# Nanobody design against riboflavin synthase

The target is riboflavin synthase from the PVC group of bacteria.

Target sequence: MFTGIVEETGEIISFAEGAESWRLVIRAERVLSDLGIGDSLACNGCCLTVVEIQGNQLSFDLLDETVRLTSLAGLQPGDLINLERSLAANGRFGGHVVSGHVDATGEILVFEERGKNHYLKIRTPAEFRQYLIYKGSIAIDGMSLTVAEVHDDSLAVWLIPHTLEITNLRNRRAGEIVNLEFDLLAKYVERMLAAKEQ

Starting nanobody, numbered sequentially along the chain: QVQLQESGGGLVQAGGSLRLSCAGSGRFSDDFAVAWFRQAPGKEREFVSSIRLANDDAVYRDSVKGRFTIARDNAANAVYLQMNSLKPEDTAVYYCAARKGNRRYAYWGQGTQVTVSS

Predicted complex (target, then binder):
Amino acid sequence: MFTGIVEETGEIISFAEGAESWRLVIRAERVLSDLGIGDSLACNGCCLTVVEIQGNQLSFDLLDETVRLTSLAGLQPGDLINLERSLAANGRFGGHVVSGHVDATGEILVFEERGKNHYLKIRTPAEFRQYLIYKGSIAIDGMSLTVAEVHDDSLAVWLIPHTLEITNLRNRRAGEIVNLEFDLLAKYVERMLAAKEQ
Amino acid sequence: QVQLQESGGGLVQAGGSLRLSCAGSGRFSDDFAVAWFRQAPGKEREFVSSIRLANDDAVYRDSVKGRFTIARDNAANAVYLQMNSLKPEDTAVYYCAARKGNRRYAYWGQGTQVTVSS
């Protein structure tokens, strides 16, 4: 379980298809302090299990389906990747409930500076549109962000410069693919309302 | 293994229309997405529109929504961009690009010039 507060960006060292799985190797710093083999790490919002630690490098084995269904399919060496450790029992809850199970991918339609902040507009899949709530929460590449605009085919968020500095957003541009996880609370509320109408 | 070739660019008066076509040399399988990007002189390349071939789901940059339409031409193994109500700010080189699944756009055409005179 995660909060959508990115702790640092890692760097992709290698990402290659093996005989039975994909092997992802990243360089990290801050998350290494209490991370062990078998622990979960959110990587661009996708919950992955650490299978090897060597110096400052973390390795993960990924199923083909995980790679195919997420923006991880597009990773290349040198890319930045957002990292967050699992929420500690005594940890702060700064964002919202983020499971680390990616619901869908989105395509960046607009990403540009407007005044002192940045505007990010992302295409959203039609089947998830009912989970987008004005001023609600969404996880984009594992970042807990506030929905500023809801459209039939997209959402938009506003970003302060600090968010760009500490996340992979500092290297993003239009046309790139991001992971989306819609707010679990919105899904539960929808299901509860549907059940009461029956 | 897809090579892309754009066509249909040219000079048109403001308010006019053009249809761009992006023909693939190889088969577009259903897991592809095809997009149009454009680049005006001295500016960065920008997204214009894309279509996911699995379900023909299309999306548009705000400034072209309602004026441009992207669609698949199954008979020609092509994707077209119908551009209506053209404005001088639409002047650019238009590029067709394709990606497989959630990978980066790896297949790019050479571009076709669109010039809209006032």

The structures and effects we discuss are computed predictions, plausible but untested by experiment.

## CDR1 and CDR2

Our first mutant changes the binder's F to L at position 28, in CDR1, and A to V at position 54, in CDR2. Neither original residue steadily touches the target. These changes yield a binder predicted to be looser than the starting design, our baseline. The mutant has no reliable pose, and the contacts don't explain why.

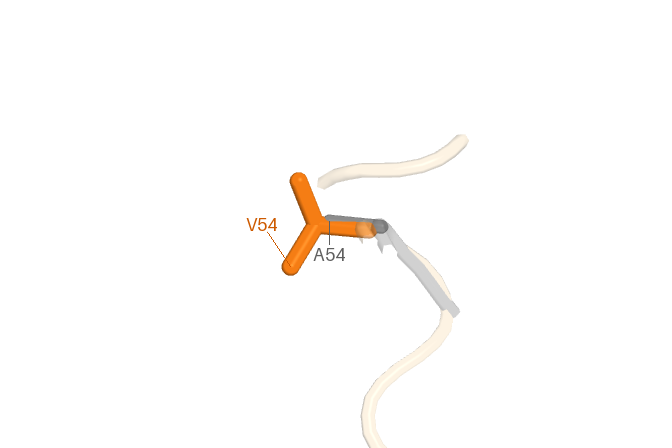
A to V at position 54, laid onto the baseline pose, with the old side chain gray and the new one orange; target residues, blue in these close-ups, are too distant to draw. Only one of the repeated predictions is pictured each time, with dashes for its possible hydrogen bonds; the text counts only contacts that most of the models share.

## The contacts around the target's R123 and T105

Now take V to I at position 59 and N to V at position 102. In CDR2, V59 rests against the target's L109, R123 and D153. In CDR3, N102 hydrogen-bonds to the target's R68 backbone and T105, and packs against T70, T105 and I177. For this variant, predicted binding deteriorates. No convincing pose emerges. Valine's side chain cannot hydrogen-bond, which may matter, but either change could be responsible.

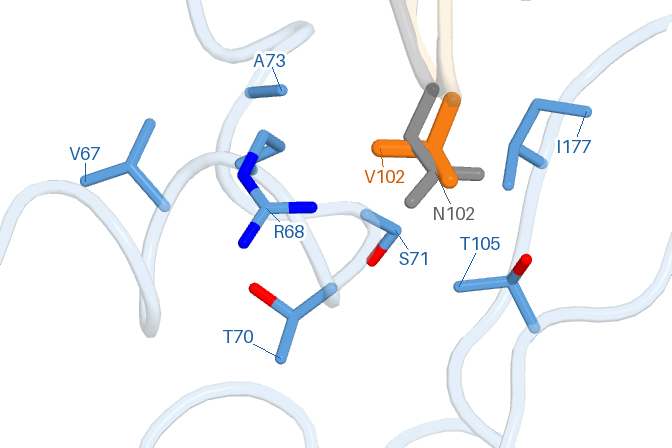
N to V at position 102, laid onto the baseline pose, near target R68, T70, T105 and I177.

Next come D to W at position 57 and V to A at position 59. The binder's D57 holds the target's R123 through a salt bridge, a backbone hydrogen bond and packing, with V59 alongside. Note that predicted binding goes down here. The pose is uncertain, perhaps because the pair removes both a complementary charge and some packing around that arginine.

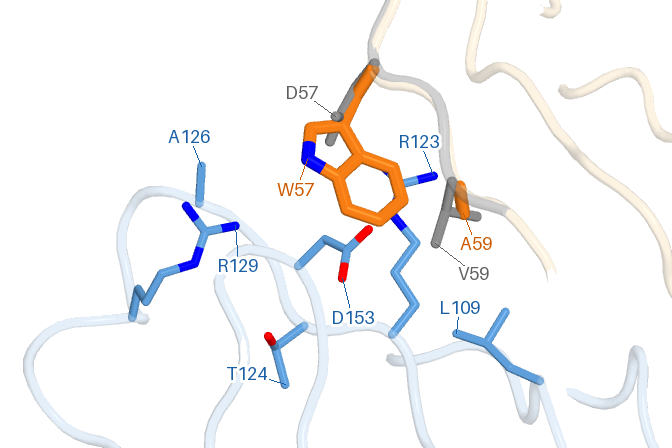
D to W at position 57 and V to A at position 59, laid onto the baseline pose, near target L109, R123 and D153.

Consider R to I at position 52, with K to R at position 100. The binder's R52 sits close to the like-charged target R123, while K100, in CDR3, has no steady contact. The thing to know about this pair is that it greatly strengthens the predicted interaction. I52 packs against R123, and R100 still makes no lasting contact. Relief of charge repulsion is the likely reason, though the changes come together. We carry both forward as the new baseline.

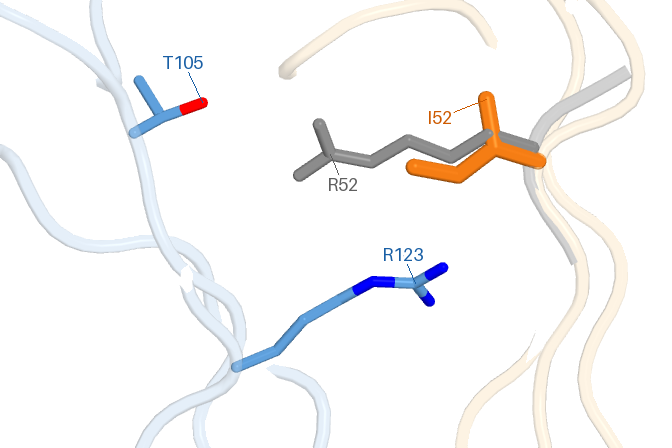
R to I at position 52, with target T105 and R123.

## CDR3 and the target's D79 and E107

Here we have R to Q at position 104 and Y to W at position 105. The binder's R104 forms a salt bridge with the target's D79 and hydrogen-bonds to Q76, though it lies near the positive R172. The binder's Y105 hydrogen-bonds to the target's E107 and lies against E107 and G175. It would seem that these changes leave predicted affinity far lower. The mutant cannot be placed with confidence. Losing the charge, the tyrosine hydroxyl or both could account for that.

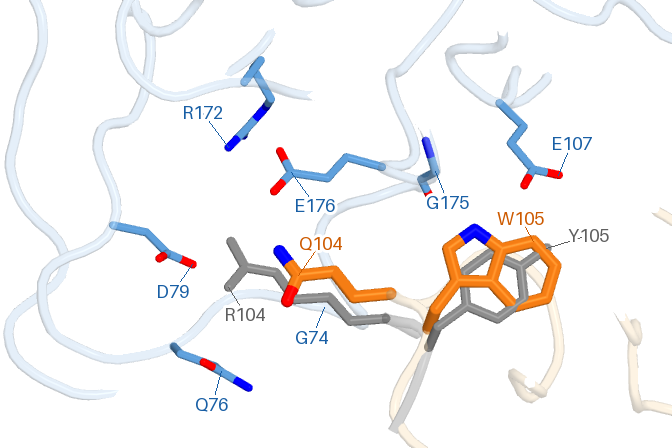
R to Q at position 104 and Y to W at position 105, laid onto the baseline pose, near target Q76, D79, E107 and G175.

Another mutant combines I to R at position 52 with Y to P at position 105. In the baseline, I52 touches the target's R123, and Y105 meets E107 and G175. Predicted affinity checks in far below the baseline, with no dependable pose. Arginine presumably restores the repulsion, while proline removes the aromatic ring and constrains the backbone. We can't separate their effects.

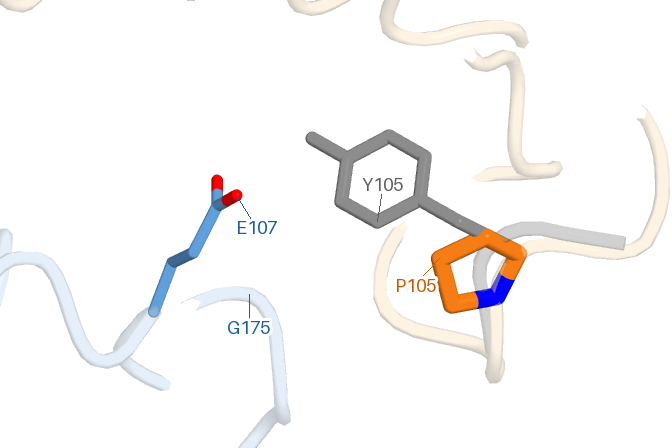
Y to P at position 105, laid onto the baseline pose, near target E107 and G175.

## Polar partners for the target's R68 and R123

Now a single change, N to K at position 102, where the asparagine links the target's R68 backbone and T105. Applied to this binder, it yields a looser predicted complex. Lysine keeps a hydrogen bond to T105 and packs against L69, T70 and T105. But the R68 bond and I177 contact disappear, as does the bond from the binder's R104 to Q76. The short amide probably fits this site in a way a long amine cannot.

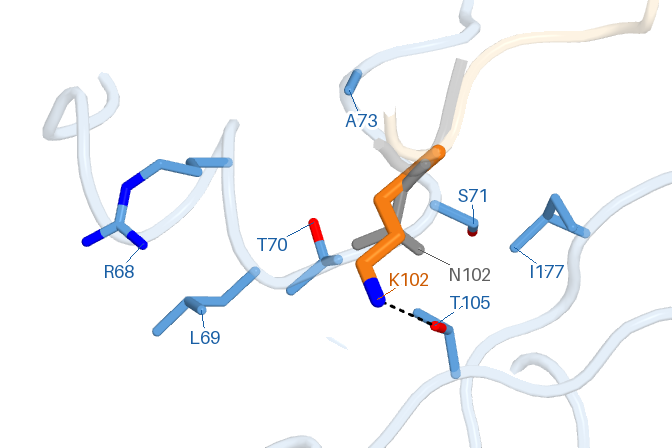
N to K at position 102, with target R68, L69, T70, T105 and I177.

What about I to E at position 52, where isoleucine leans on the target's R123? For this variant, predicted binding persists about unchanged, so we keep I52. Glutamate retains the packing and adds a salt bridge to R123. This suggests that avoiding a positive charge here matters more than supplying a negative one, perhaps because the bridge only repays the cost of shedding water.

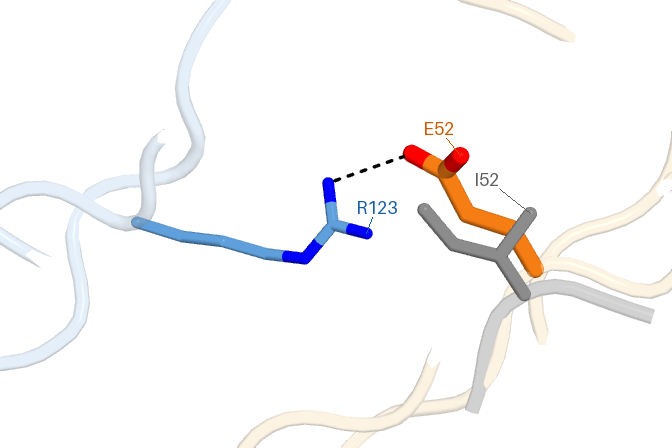
I to E at position 52, with target R123.

We turn to S to Y at position 50, with N to Q at position 102. In this baseline, CDR2's S50 hydrogen-bonds to the target's R123, and N102 still links R68 and T105. Notice that predicted binding drops sharply. No trustworthy pose is found. Both replacements are larger, so they may overshoot the short reach these hydrogen bonds need.

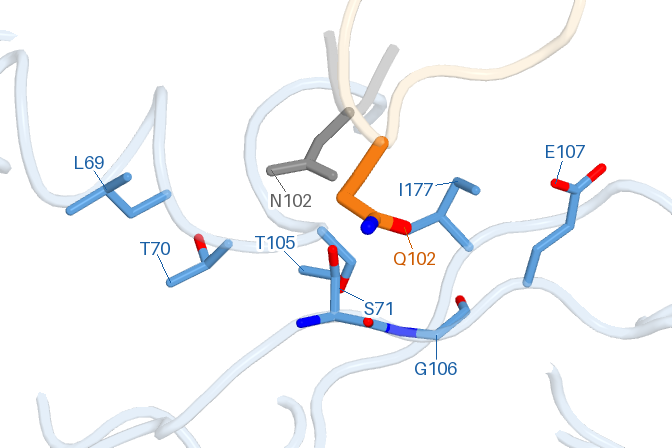
N to Q at position 102, laid onto the baseline pose, near target T70, T105 and I177.

Take S to D at position 50 alone, again replacing the hydroxyl that bonds to the target's R123. What matters about this change is that it severely weakens the modelled interaction, leaving the pose unresolved. Aspartate might look like a natural partner for arginine, but the target's negative E107 is also nearby. A small, neutral side chain probably suits this spot better.

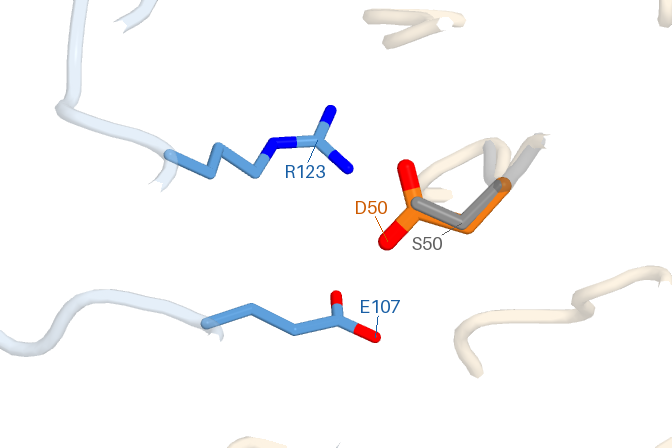
S to D at position 50, laid onto the baseline pose, near target E107 and R123.

## Charge across CDR2 and CDR3

The next pair is V to E at position 59 and R to Y at position 104. V59 now contacts the target's R123 and D153, and R104 pairs with D79. These changes appear to leave predicted affinity much lower. Without a credible pose we can only infer why: glutamate would bring negative charge near D153, and tyrosine cannot form the salt bridge to D79.

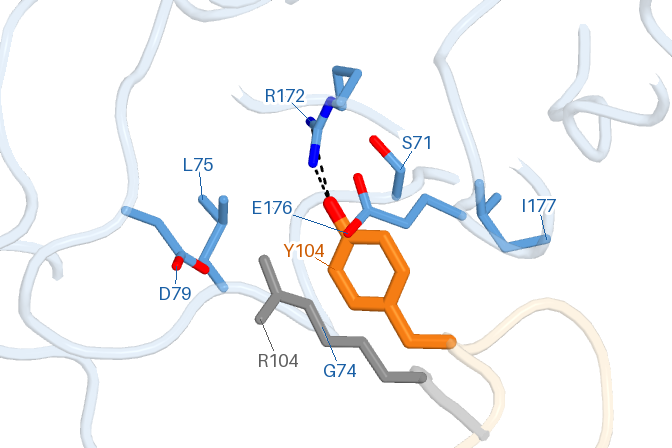
R to Y at position 104, with target G74, D79 and R172.

Then there is N to D at position 55, a CDR2 residue with no steady target contact. On checking, predicted affinity is up. D55 makes no steady contact either, so the contacts don't explain the gain. One possibility is that a more negative loop suits the neighborhood of the target's R123. D55 joins I52 and R100 in the baseline.

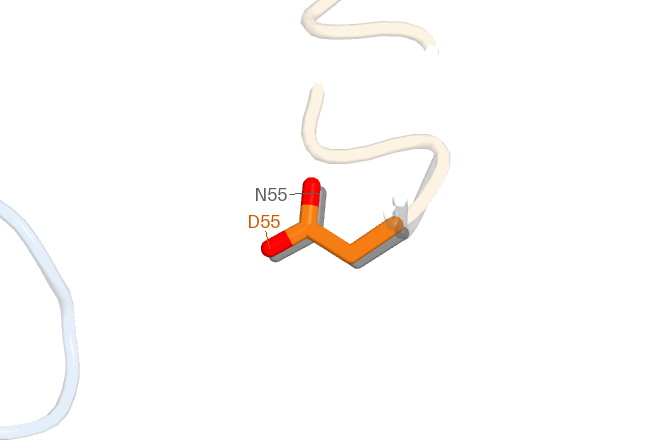
N to D at position 55, with no target residue close enough to draw.

Now combine I to Q at position 52 with D to Y at position 57. Both originals engage the target's R123, I52 by packing and D57 by a salt bridge and a backbone hydrogen bond. Together, the changes yield a far looser predicted binder. Q52 only grazes R123, Y57 packs against it without either polar link, and the binder's V59 loses touch with D153. Since position 52 tolerates glutamate, the missing aspartate is a reasonable suspect, though it isn't isolated.

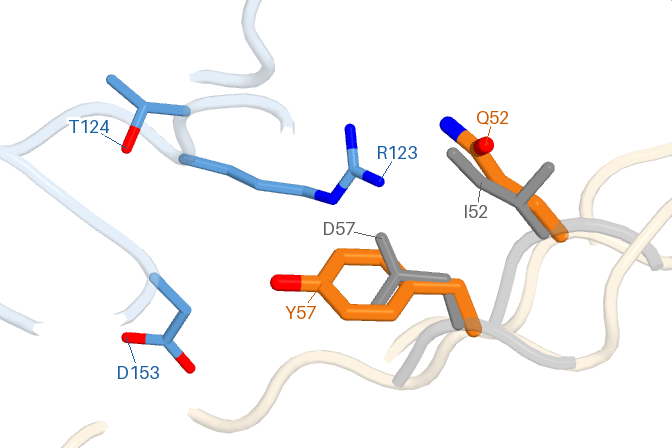
I to Q at position 52 and D to Y at position 57, with target R123, T124 and D153.

## The target's strands at T105, E107 and I177

Consider V to W at position 59 and R to W at position 99. V59 sits against the target's R123 and D153. CDR3's R99 forms a salt bridge with E107 and touches I177, despite being near the positive R123. For this variant, predicted binding deteriorates badly, and no clear pose remains. Two bulky rings may crowd the interface, and E107 loses a charged partner.

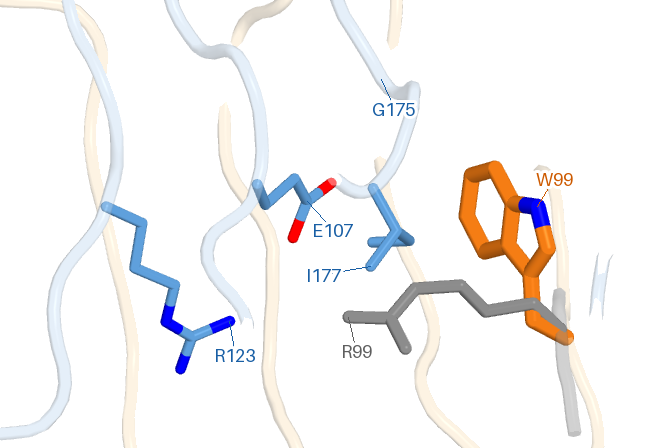
R to W at position 99, laid onto the baseline pose, near target E107, R123, G175 and I177.

Take N to Y at position 102, replacing the amide that bonds to the target's R68 backbone and T105. Note that computed binding goes down steeply. Tyrosine packs against L69 and T105 but makes neither hydrogen bond. The binder's S50 gains a backbone hydrogen bond to R123, evidently without compensating. As with lysine, a larger side chain seems unable to reproduce asparagine's geometry.

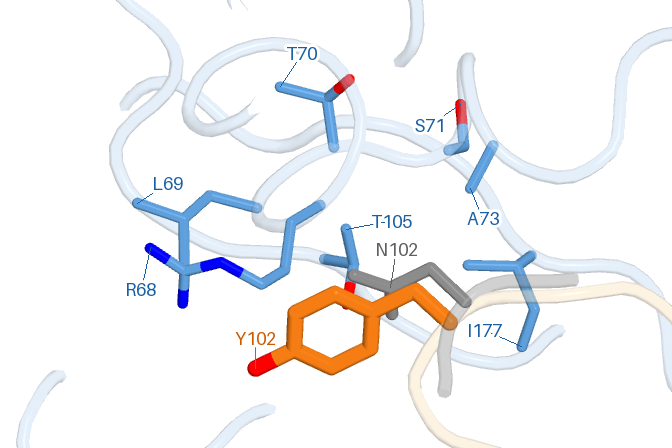
N to Y at position 102, with target R68, L69, T70 and T105.

Now Y to D at position 105, where the binder's tyrosine bonds to the target's E107 and covers G175. The point about this change is that it greatly weakens the predicted interaction. The pose becomes unreliable. Aspartate probably repels E107 and lacks a ring to lie over the glycine. With the tryptophan and proline mutants, it suggests that both ring and hydroxyl are useful.

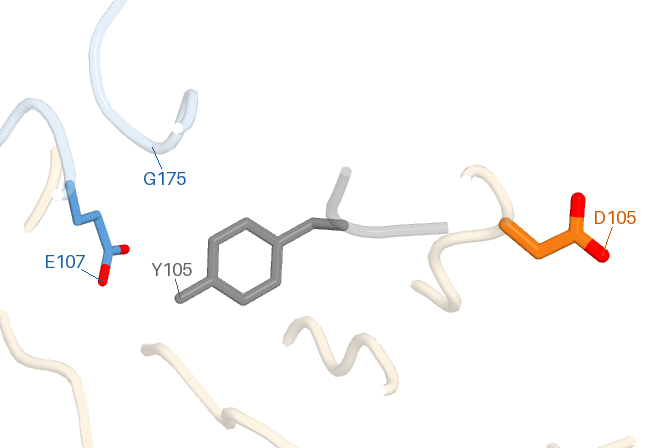
Y to D at position 105, laid onto the baseline pose, near target E107 and G175.

## The whole interface

The best design carries R to I at position 52, N to D at position 55 and K to R at position 100. It has a confidently modelled interface and is predicted to bind far better than the starting nanobody.

Its sequence: QVQLQESGGGLVQAGGSLRLSCAGSGRFSDDFAVAWFRQAPGKEREFVSSIILADDDAVYRDSVKGRFTIARDNAANAVYLQMNSLKPEDTAVYYCAARRGNRRYAYWGQGTQVTVSS

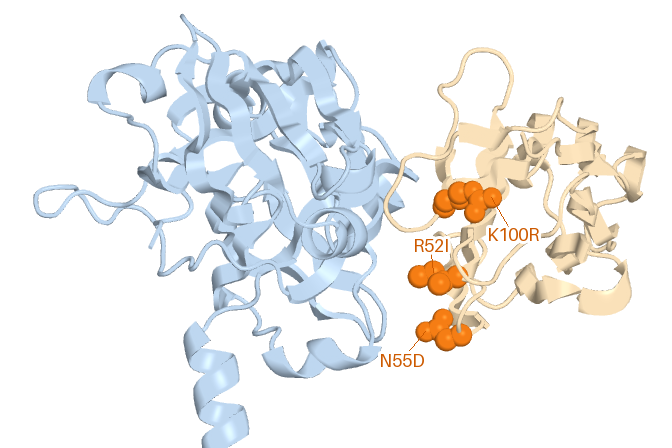
The final complex, with the target pale blue, the binder pale orange and the side chains that differ from the start as orange spheres.

So what does this target want? Around its R123, the predictions favor a small hydroxyl at binder position 50, isoleucine or glutamate at 52, aspartate at 57 and a compact valine at 59. Aspartate at 55 helps without a steady contact.

In CDR3, they favor asparagine at 102 for the target's R68 backbone and T105, tyrosine at 105 for E107 and G175, and arginines at 99 and 104 for E107 and D79. The evidence for 57, 59, 99 and 104 comes only from paired changes.

The binder's framework contributes too, though it is never varied: F37 and F47 pack against the target's G175 and L109, while D62 and K65 form salt bridges with K121 and D153.

The predictions argue against positive charge at binder position 52, aspartate at 50 or 105, and larger side chains at 102. They favor keeping the short, well-placed polar contacts while easing repulsion beside the target's R123.